Researcher: How does a nanobody grip exposed strands where valines sit among charged and polar side chains? The target is a putative secreted protein from Streptosporangiaceae.

Target sequence: MPRLVPAAASLTLALALASGCANGGAVSHYGKVVQGERDTTVNVRVTPGDRFSLAVPDTTAAGEDWTLITPPDPKVSSYISEEHVEEPSGTPGSTYFVLNAKKPGTTDVVVSPCPSCPPATFHITVSDQQS

Starting nanobody, numbered sequentially along the chain: QVQLQESGGGLVQAGGSLRLSCTVSGRIFSSIPIGWFRQAAGKGREFVAAMQEGLDITYHTDSVKGRFTISKDSAKNTMYLQMNSLKPEDTAVYYCAHFKSPNARLSEDGVANWGQGTQVTVSS

Predicted structure:
């Protein structure tokens, strides 16, 4: 029996544990996408257990070297990965910082595309009662 | 189709306050950002603030953080920008903007519909 079951009918509900192998895996990997921009502050609320990503736009086709200046408070949110994703049309892509919400609380995440650049700031509230 | 109409602009002294309104005609979805841009003379339109009510997300450019507050009255289908502690550099035409998608960039390129604009002038 093939171990991969790409049945189109089932695929709309790819709740499988095996992430990264199916289309649903890519979507669930990023979770709720929260857009940010240099010189802005974003306020967002998520629920414990949520996967979410902080996305920032690259300004050139070569990409920006976005760095994590202030990581999340690990008691409130864990940090999973940093990923650059290119846009198909040759426009500059985005950098994603992928996180998991853990416990109720607040945390800031600050990322910057260069040492002297105005940063993107994400003020994250993790709350038991959501959506 | 979505139409946006701003009001509430005017002349105000530095340190003063204004409240802009944006009345929306047509259906908008709460997961799609709606917000404000401004355009100073000789410049492009730059992002000011936005909200995605259905996702519980708000955005502010850092130069207005703590001074400007975005809100919505869903019963009147009206979005507001409360502007406090106004400075001469806040002088601009302010535009209400409805974005293309939930993940649209916070720039002119991400905007689907614009209002006509309302002038805010802050005198020193």
């Amino acid at each position: 029996m093939p171990r991969l079951v790409p049945a189109a009918a089932s695929l709309t509900l790819a709740l499988a544990l095996a992430s990264g192998c199916a289309n649903g895996g890519a979507v669930s990997h990023y979770g709720k996408v929260v857009q940010g921009e240099r010189d802005t502050t974003v306020n967002v609320r998520v629920t414990p257990g949520d996967r979410f990503s902080l996305a920032v736009p690259d300004t050139t086709a070569a990409g920006e070297d976005w760095t994590l200046i202030t990581p999340p408070d690990p008691k409130v949110s864990s940090y999973i990965s940093e990923e650059h994703v290119e846009e198909p049309s040759g426009t500059p892509g985005s950098t994603y910082f992928v996180l998991n919400a853990k416990k109720p609380g607040t945390t800031d995440v600050v990322v910057s595309p260069c040492p002297s650049c105005p940063p993107a700031t994400f003020h994250i509230t993790v709350s038991d009662q959501q959506s | 189709q979505v139409q946006l109409q701003e009001s509430g602009g005017g002349l105000v002294q530095a340190g003063g306050s204004l409240r802009l309104s944006c009345t929306v005609s047509g259906r908008i979805f709460s997961s799609i950002p709606i917000g404000w841009f401004r355009q100073a003379a000789g410049k492009g339109r730059e992002f000011v603030a936005a909200m995605q009510e259905g996702l519980d997300i708000t955005y502010h450019t850092d130069s207005v953080k703590g001074r400007f507050t975005i809100s919505k009255d869903s019963a009147k289908n009206t979005m507001y920008l409360q502007m406090n502690s106004l400075k001469p550099e806040d002088t601009a035409v302010y535009y209400c903007a409805h974005f293309k998608s939930p993940n649209a960039r916070l720039s002119e390129d991400g905007v689907a519909n614009w209002g006509q604009g309302t002038q805010v002038t802050v005198s020193s």

Modeller: It has to cover the greasy patches while satisfying nearby polar groups. Every structure and every gain, loss or tie discussed here is computed, not measured.

Researcher: The first mutation is D109S in the binder's CDR3, where the aspartate has no lasting target contact. Is the binder predicted to be weaker?

Modeller: Stronger, in fact, so S109 stays. The serine makes no lasting contact either, but binder N103 gains a hydrogen bond to target Q35. The effect may be indirect, through loop shape or charge.

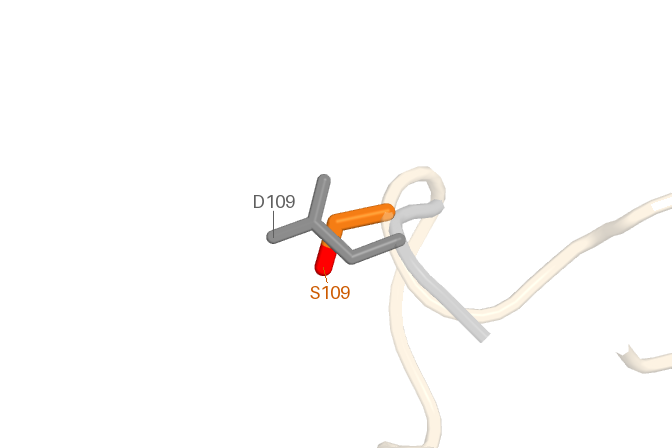
D109S, with no target residue near enough to draw; close-ups show old side chains gray, new ones orange and target residues blue. Dashes in these pictures mark polar contacts in a single prediction; the text counts only contacts that most of the models share.

Researcher: In CDR2, L55 hydrogen-bonds through its backbone to target K32. Is predicted binding lower or higher after L55I?

Modeller: Much lower, with no reliable pose. Isoleucine branches closer to the backbone, which may strain this loop.

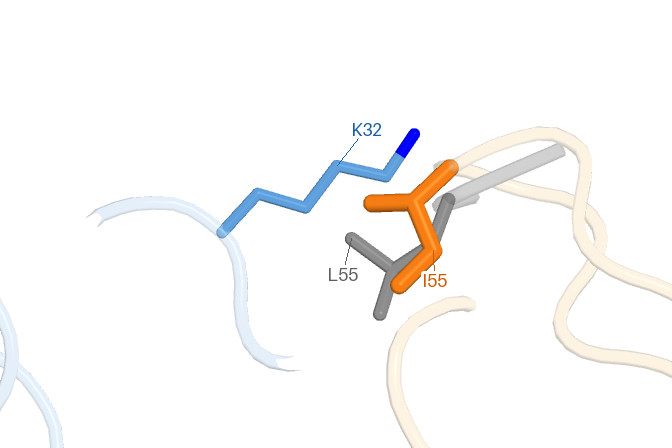
L55I beside target K32.

Researcher: Binder D56 forms a salt bridge with target R45, I57 rests on K32, V34 and V44, and R105 pairs with E37 and touches P57. Verdict on D56P, I57P and R105Y together?

Modeller: Predicted to be highly detrimental, with no convincing complex. Prolines lack backbone NH groups and could disrupt CDR2's strand pairing, but no single mutation can be blamed.

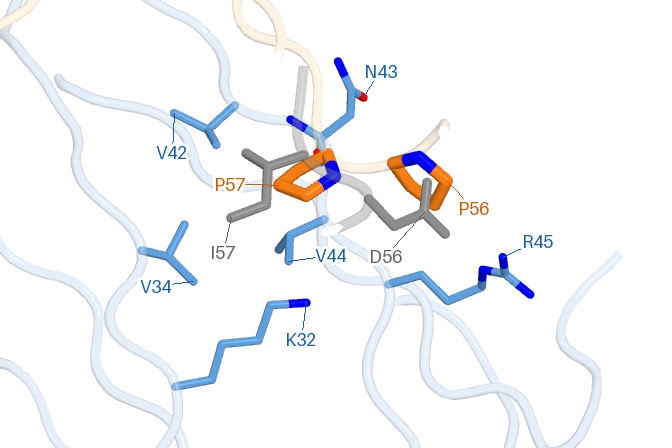
I57P and D56P laid onto the earlier pose, near target K32, V34 and V42 to R45.

Researcher: CDR2's Y59 lies against target V42. Does Y59R weaken predicted binding?

Modeller: No, it is about equivalent, and the incumbent stays. Arginine still covers V42 and hydrogen-bonds to Q35's backbone. Binder K65 and N103 lose hydrogen bonds to T41 and Q35, perhaps cancelling the gain.

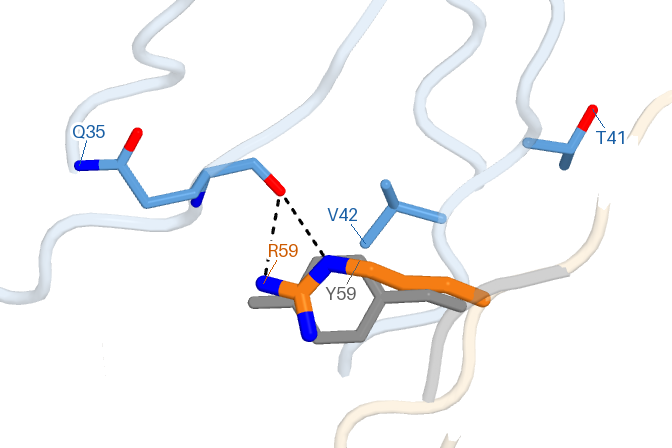
Y59R with target Q35, T41 and V42.

Researcher: And replacing that tyrosine on V42 with isoleucine, Y59I: lower or higher?

Modeller: Predicted binding is much higher, making this the incumbent. I59 touches target T40 as well as V42, and binder D56 gains a backbone hydrogen bond with R45. Binder R105 trades E37 for P92's backbone, while N103 leaves Q35. A compact side chain may let the strands settle closer.

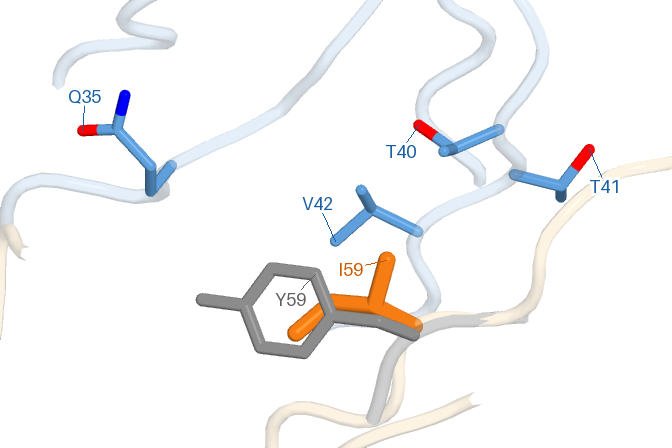
Y59I with target Q35, T40, T41 and V42.

Researcher: CDR3's N103 now rests on target V33. Verdict on N103R?

Modeller: Neutral in the prediction, so N103 remains. Arginine keeps V33 and adds a hydrogen bond to target Y96, which may only offset the cost of ordering a long side chain.

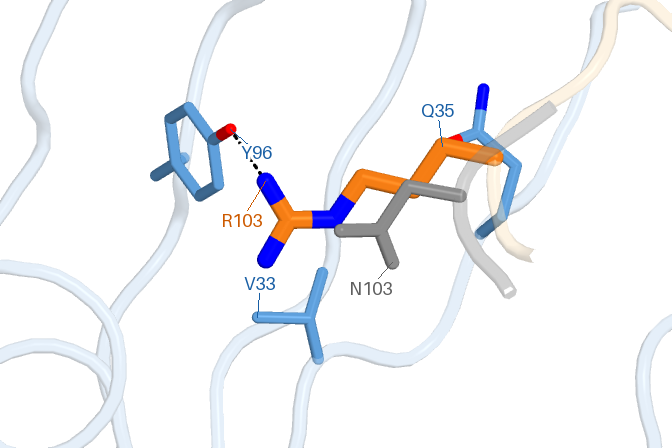
N103R with target V33, Q35 and Y96.

Researcher: Binder R105 touches target P57 and hydrogen-bonds to the backbone of D58, P92 and G93. Would R105L be expected to bind more weakly?

Modeller: No, about equally, and it is not adopted. Leucine keeps only the P57 contact, suggesting those hydrogen bonds add little net benefit here.

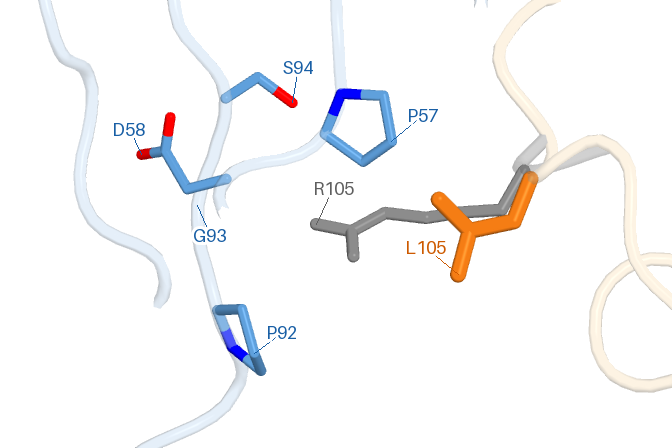
R105L with target P57, D58 and P92 to S94.

Researcher: Binder L55 bonds to and lies against K32, I59 covers T40 and V42, and CDR3's A104 grazes Q35. Is binding lower or higher with L55D, I59R and A104S?

Modeller: Predicted higher, and all three carry forward. D55 keeps both kinds of K32 contact, R59 touches V42 and bonds to Q35's backbone, and S104 still only grazes Q35. Binder R105 gains a hydrogen bond to S94. Aspartate near lysine may be favorable, but the credit cannot be divided.

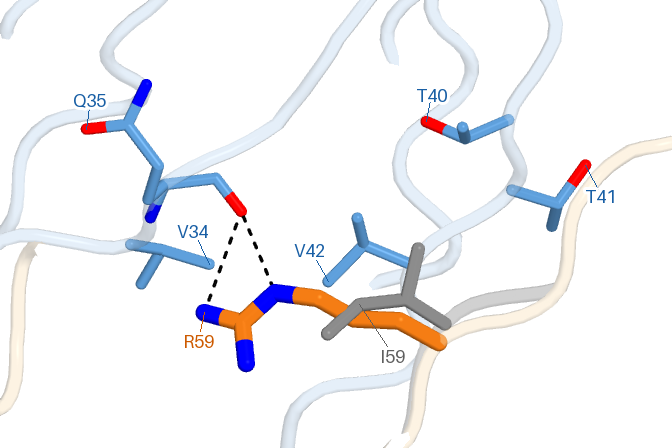
I59R with target V34, Q35 and T40 to V42.

Researcher: With D55 nestled against target K32 and bonded to it through the backbone, what is the verdict on D55E?

Modeller: Strongly detrimental, by prediction. Glutamate retains the charge and the same contacts, so these don't explain the drop.

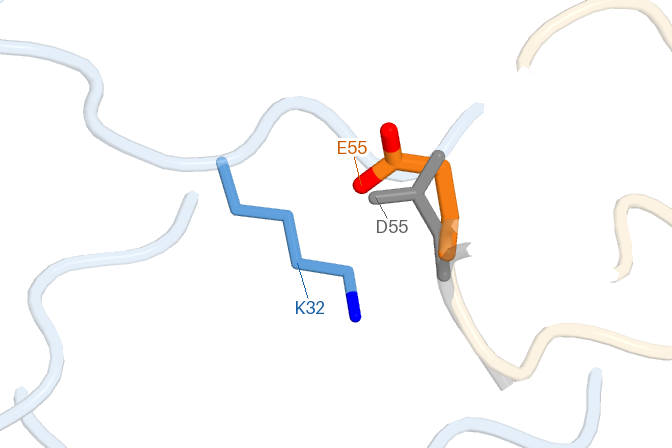
D55E beside target K32.

Researcher: Binder D55 holds K32, R59 meets Q35 and V42, and N103 touches V33. Do D55L, R59Y and N103G weaken the incumbent?

Modeller: Yes, predicted binding is far weaker, with no dependable pose. L55 and Y59 were tolerated together earlier, which casts suspicion on a flexible glycine at 103, though the combination could be responsible.

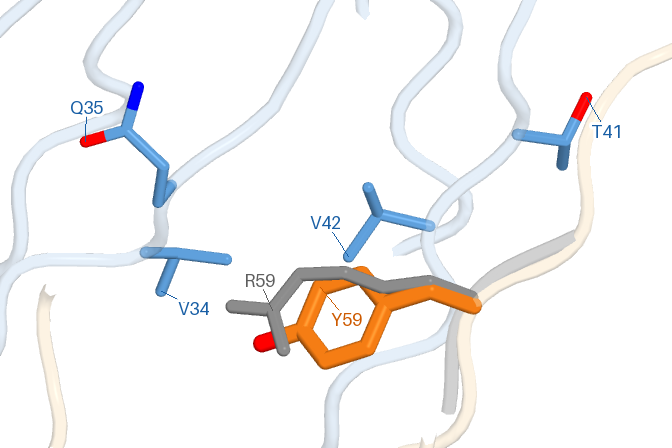
R59Y laid onto the earlier pose, near target V34, Q35, T41 and V42.

Researcher: Binder N103 sits on V33. Lower or higher after N103L alone?

Modeller: Lower, as modelled. Leucine keeps V33, but binder R105 leaves P92, G93 and S94 for a salt bridge with E37, which binder L106 also bonds to. Since arginine was tolerated, position 103 may prefer a polar tip.

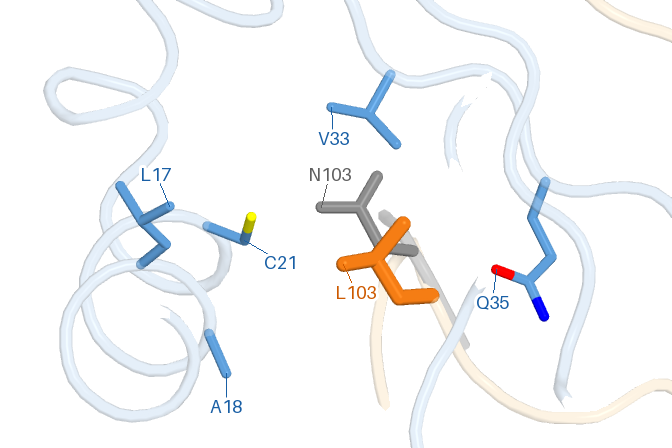
N103L with target L17, A18, C21, V33 and Q35.

Researcher: Back to D55 and its hold on target K32. Verdict on D55S?

Modeller: Predicted to be very detrimental. The pose shifts and serine merely brushes R45. Binder D56 loses its backbone bond with R45, I57 loses V34, and N103 loses V33. Serine may be too small to brace the loop against K32.

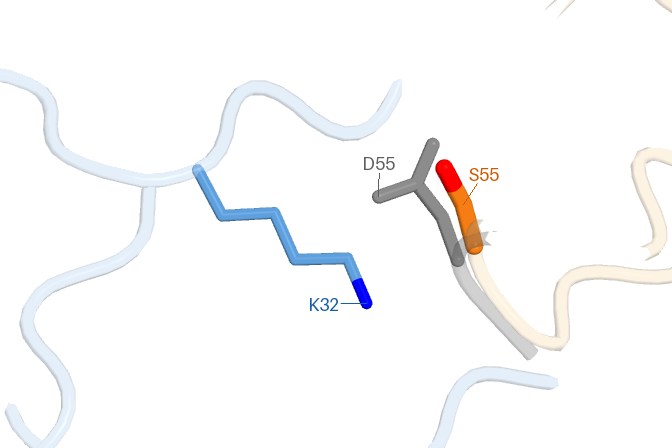
D55S with target K32.

Researcher: Binder D56 pairs with target R45 through both backbone and salt bridge, and also touches Q130. Does D56R make a weaker binder?

Modeller: Yes, far weaker in the prediction, with no credible placement. Putting a positive charge beside R45 probably replaces attraction with repulsion.

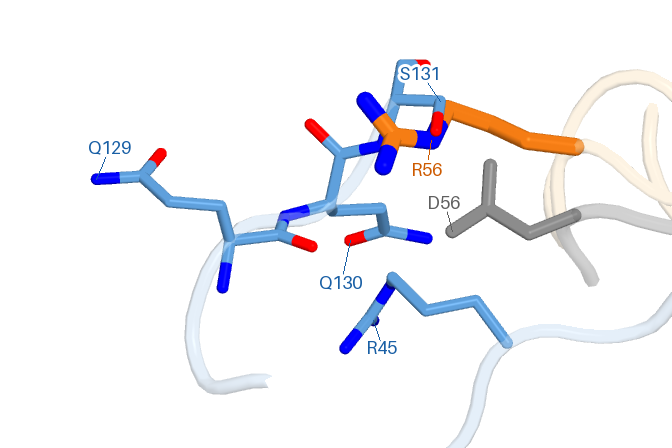
D56R laid onto the earlier pose, near target R45 and Q129 to S131.

Researcher: Binder D55 contacts K32, I57 covers V34 and V44, and S104 skims Q35. Is binding lower or higher after D55N, I57L and S104D?

Modeller: Predicted much lower, and no trustworthy pose emerges. Lost charge near K32, altered fit against the valines or the new acid could each contribute.

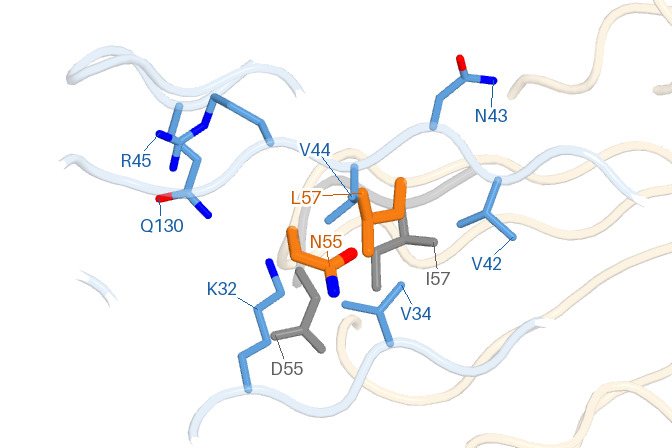
I57L and D55N laid onto the earlier pose, near target K32, V34, V42 to R45 and Q130.

Researcher: Verdict on D56Y, replacing the aspartate that pairs with R45 and touches Q130?

Modeller: Severely detrimental as computed, again without a settled pose. Tyrosine is uncharged, so repulsion alone cannot explain both substitutions. Losing the salt bridge or adding bulk could.

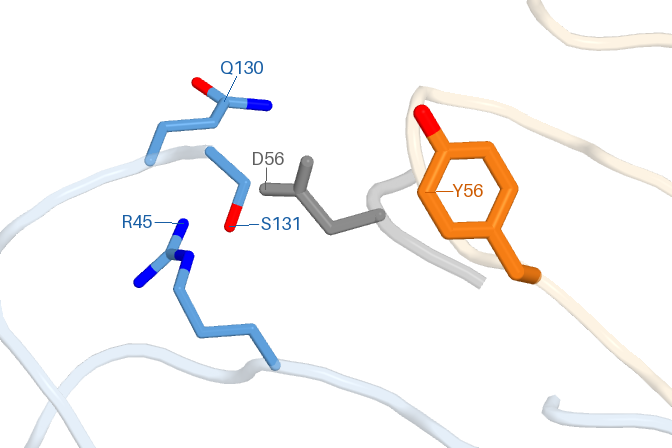
D56Y laid onto the earlier pose, near target R45, Q130 and S131.

Researcher: Which design is best overall?

Modeller: The round eight incumbent, carrying L55D, Y59R, A104S and D109S. It is predicted to bind far better than the start, with a confidently modelled interface.

Final sequence: QVQLQESGGGLVQAGGSLRLSCTVSGRIFSSIPIGWFRQAAGKGREFVAAMQEGDDITRHTDSVKGRFTISKDSAKNTMYLQMNSLKPEDTAVYYCAHFKSPNSRLSESGVANWGQGTQVTVSS

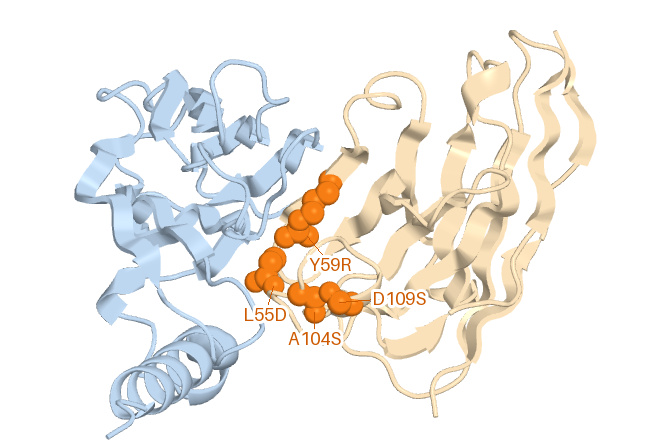
The final complex, with the target pale blue, the binder pale orange and side chains that differ from the start as orange spheres.

Researcher: So what does this target want?

Modeller: The predictions favor CDR2 and the adjoining framework pairing along the target's strand edge, with binder D56, T58, H60 and D62 making backbone bonds to R45, N43, T41 and D39. Around that, they favor aspartate at 56 facing R45 and retain I57 over V34 and V44. Position 55, against K32, accepts aspartate or leucine. Position 59 should cover V42: isoleucine gave the clearest single gain there, while arginine features in the best combination.

In CDR3, they favor asparagine or arginine at 103 on V33, arginine or leucine at 105 on P57, and serine over aspartate at 109. They argue against isoleucine, glutamate or serine at 55, arginine or tyrosine at 56, leucine at 103 and, less certainly, prolines in the pairing strand.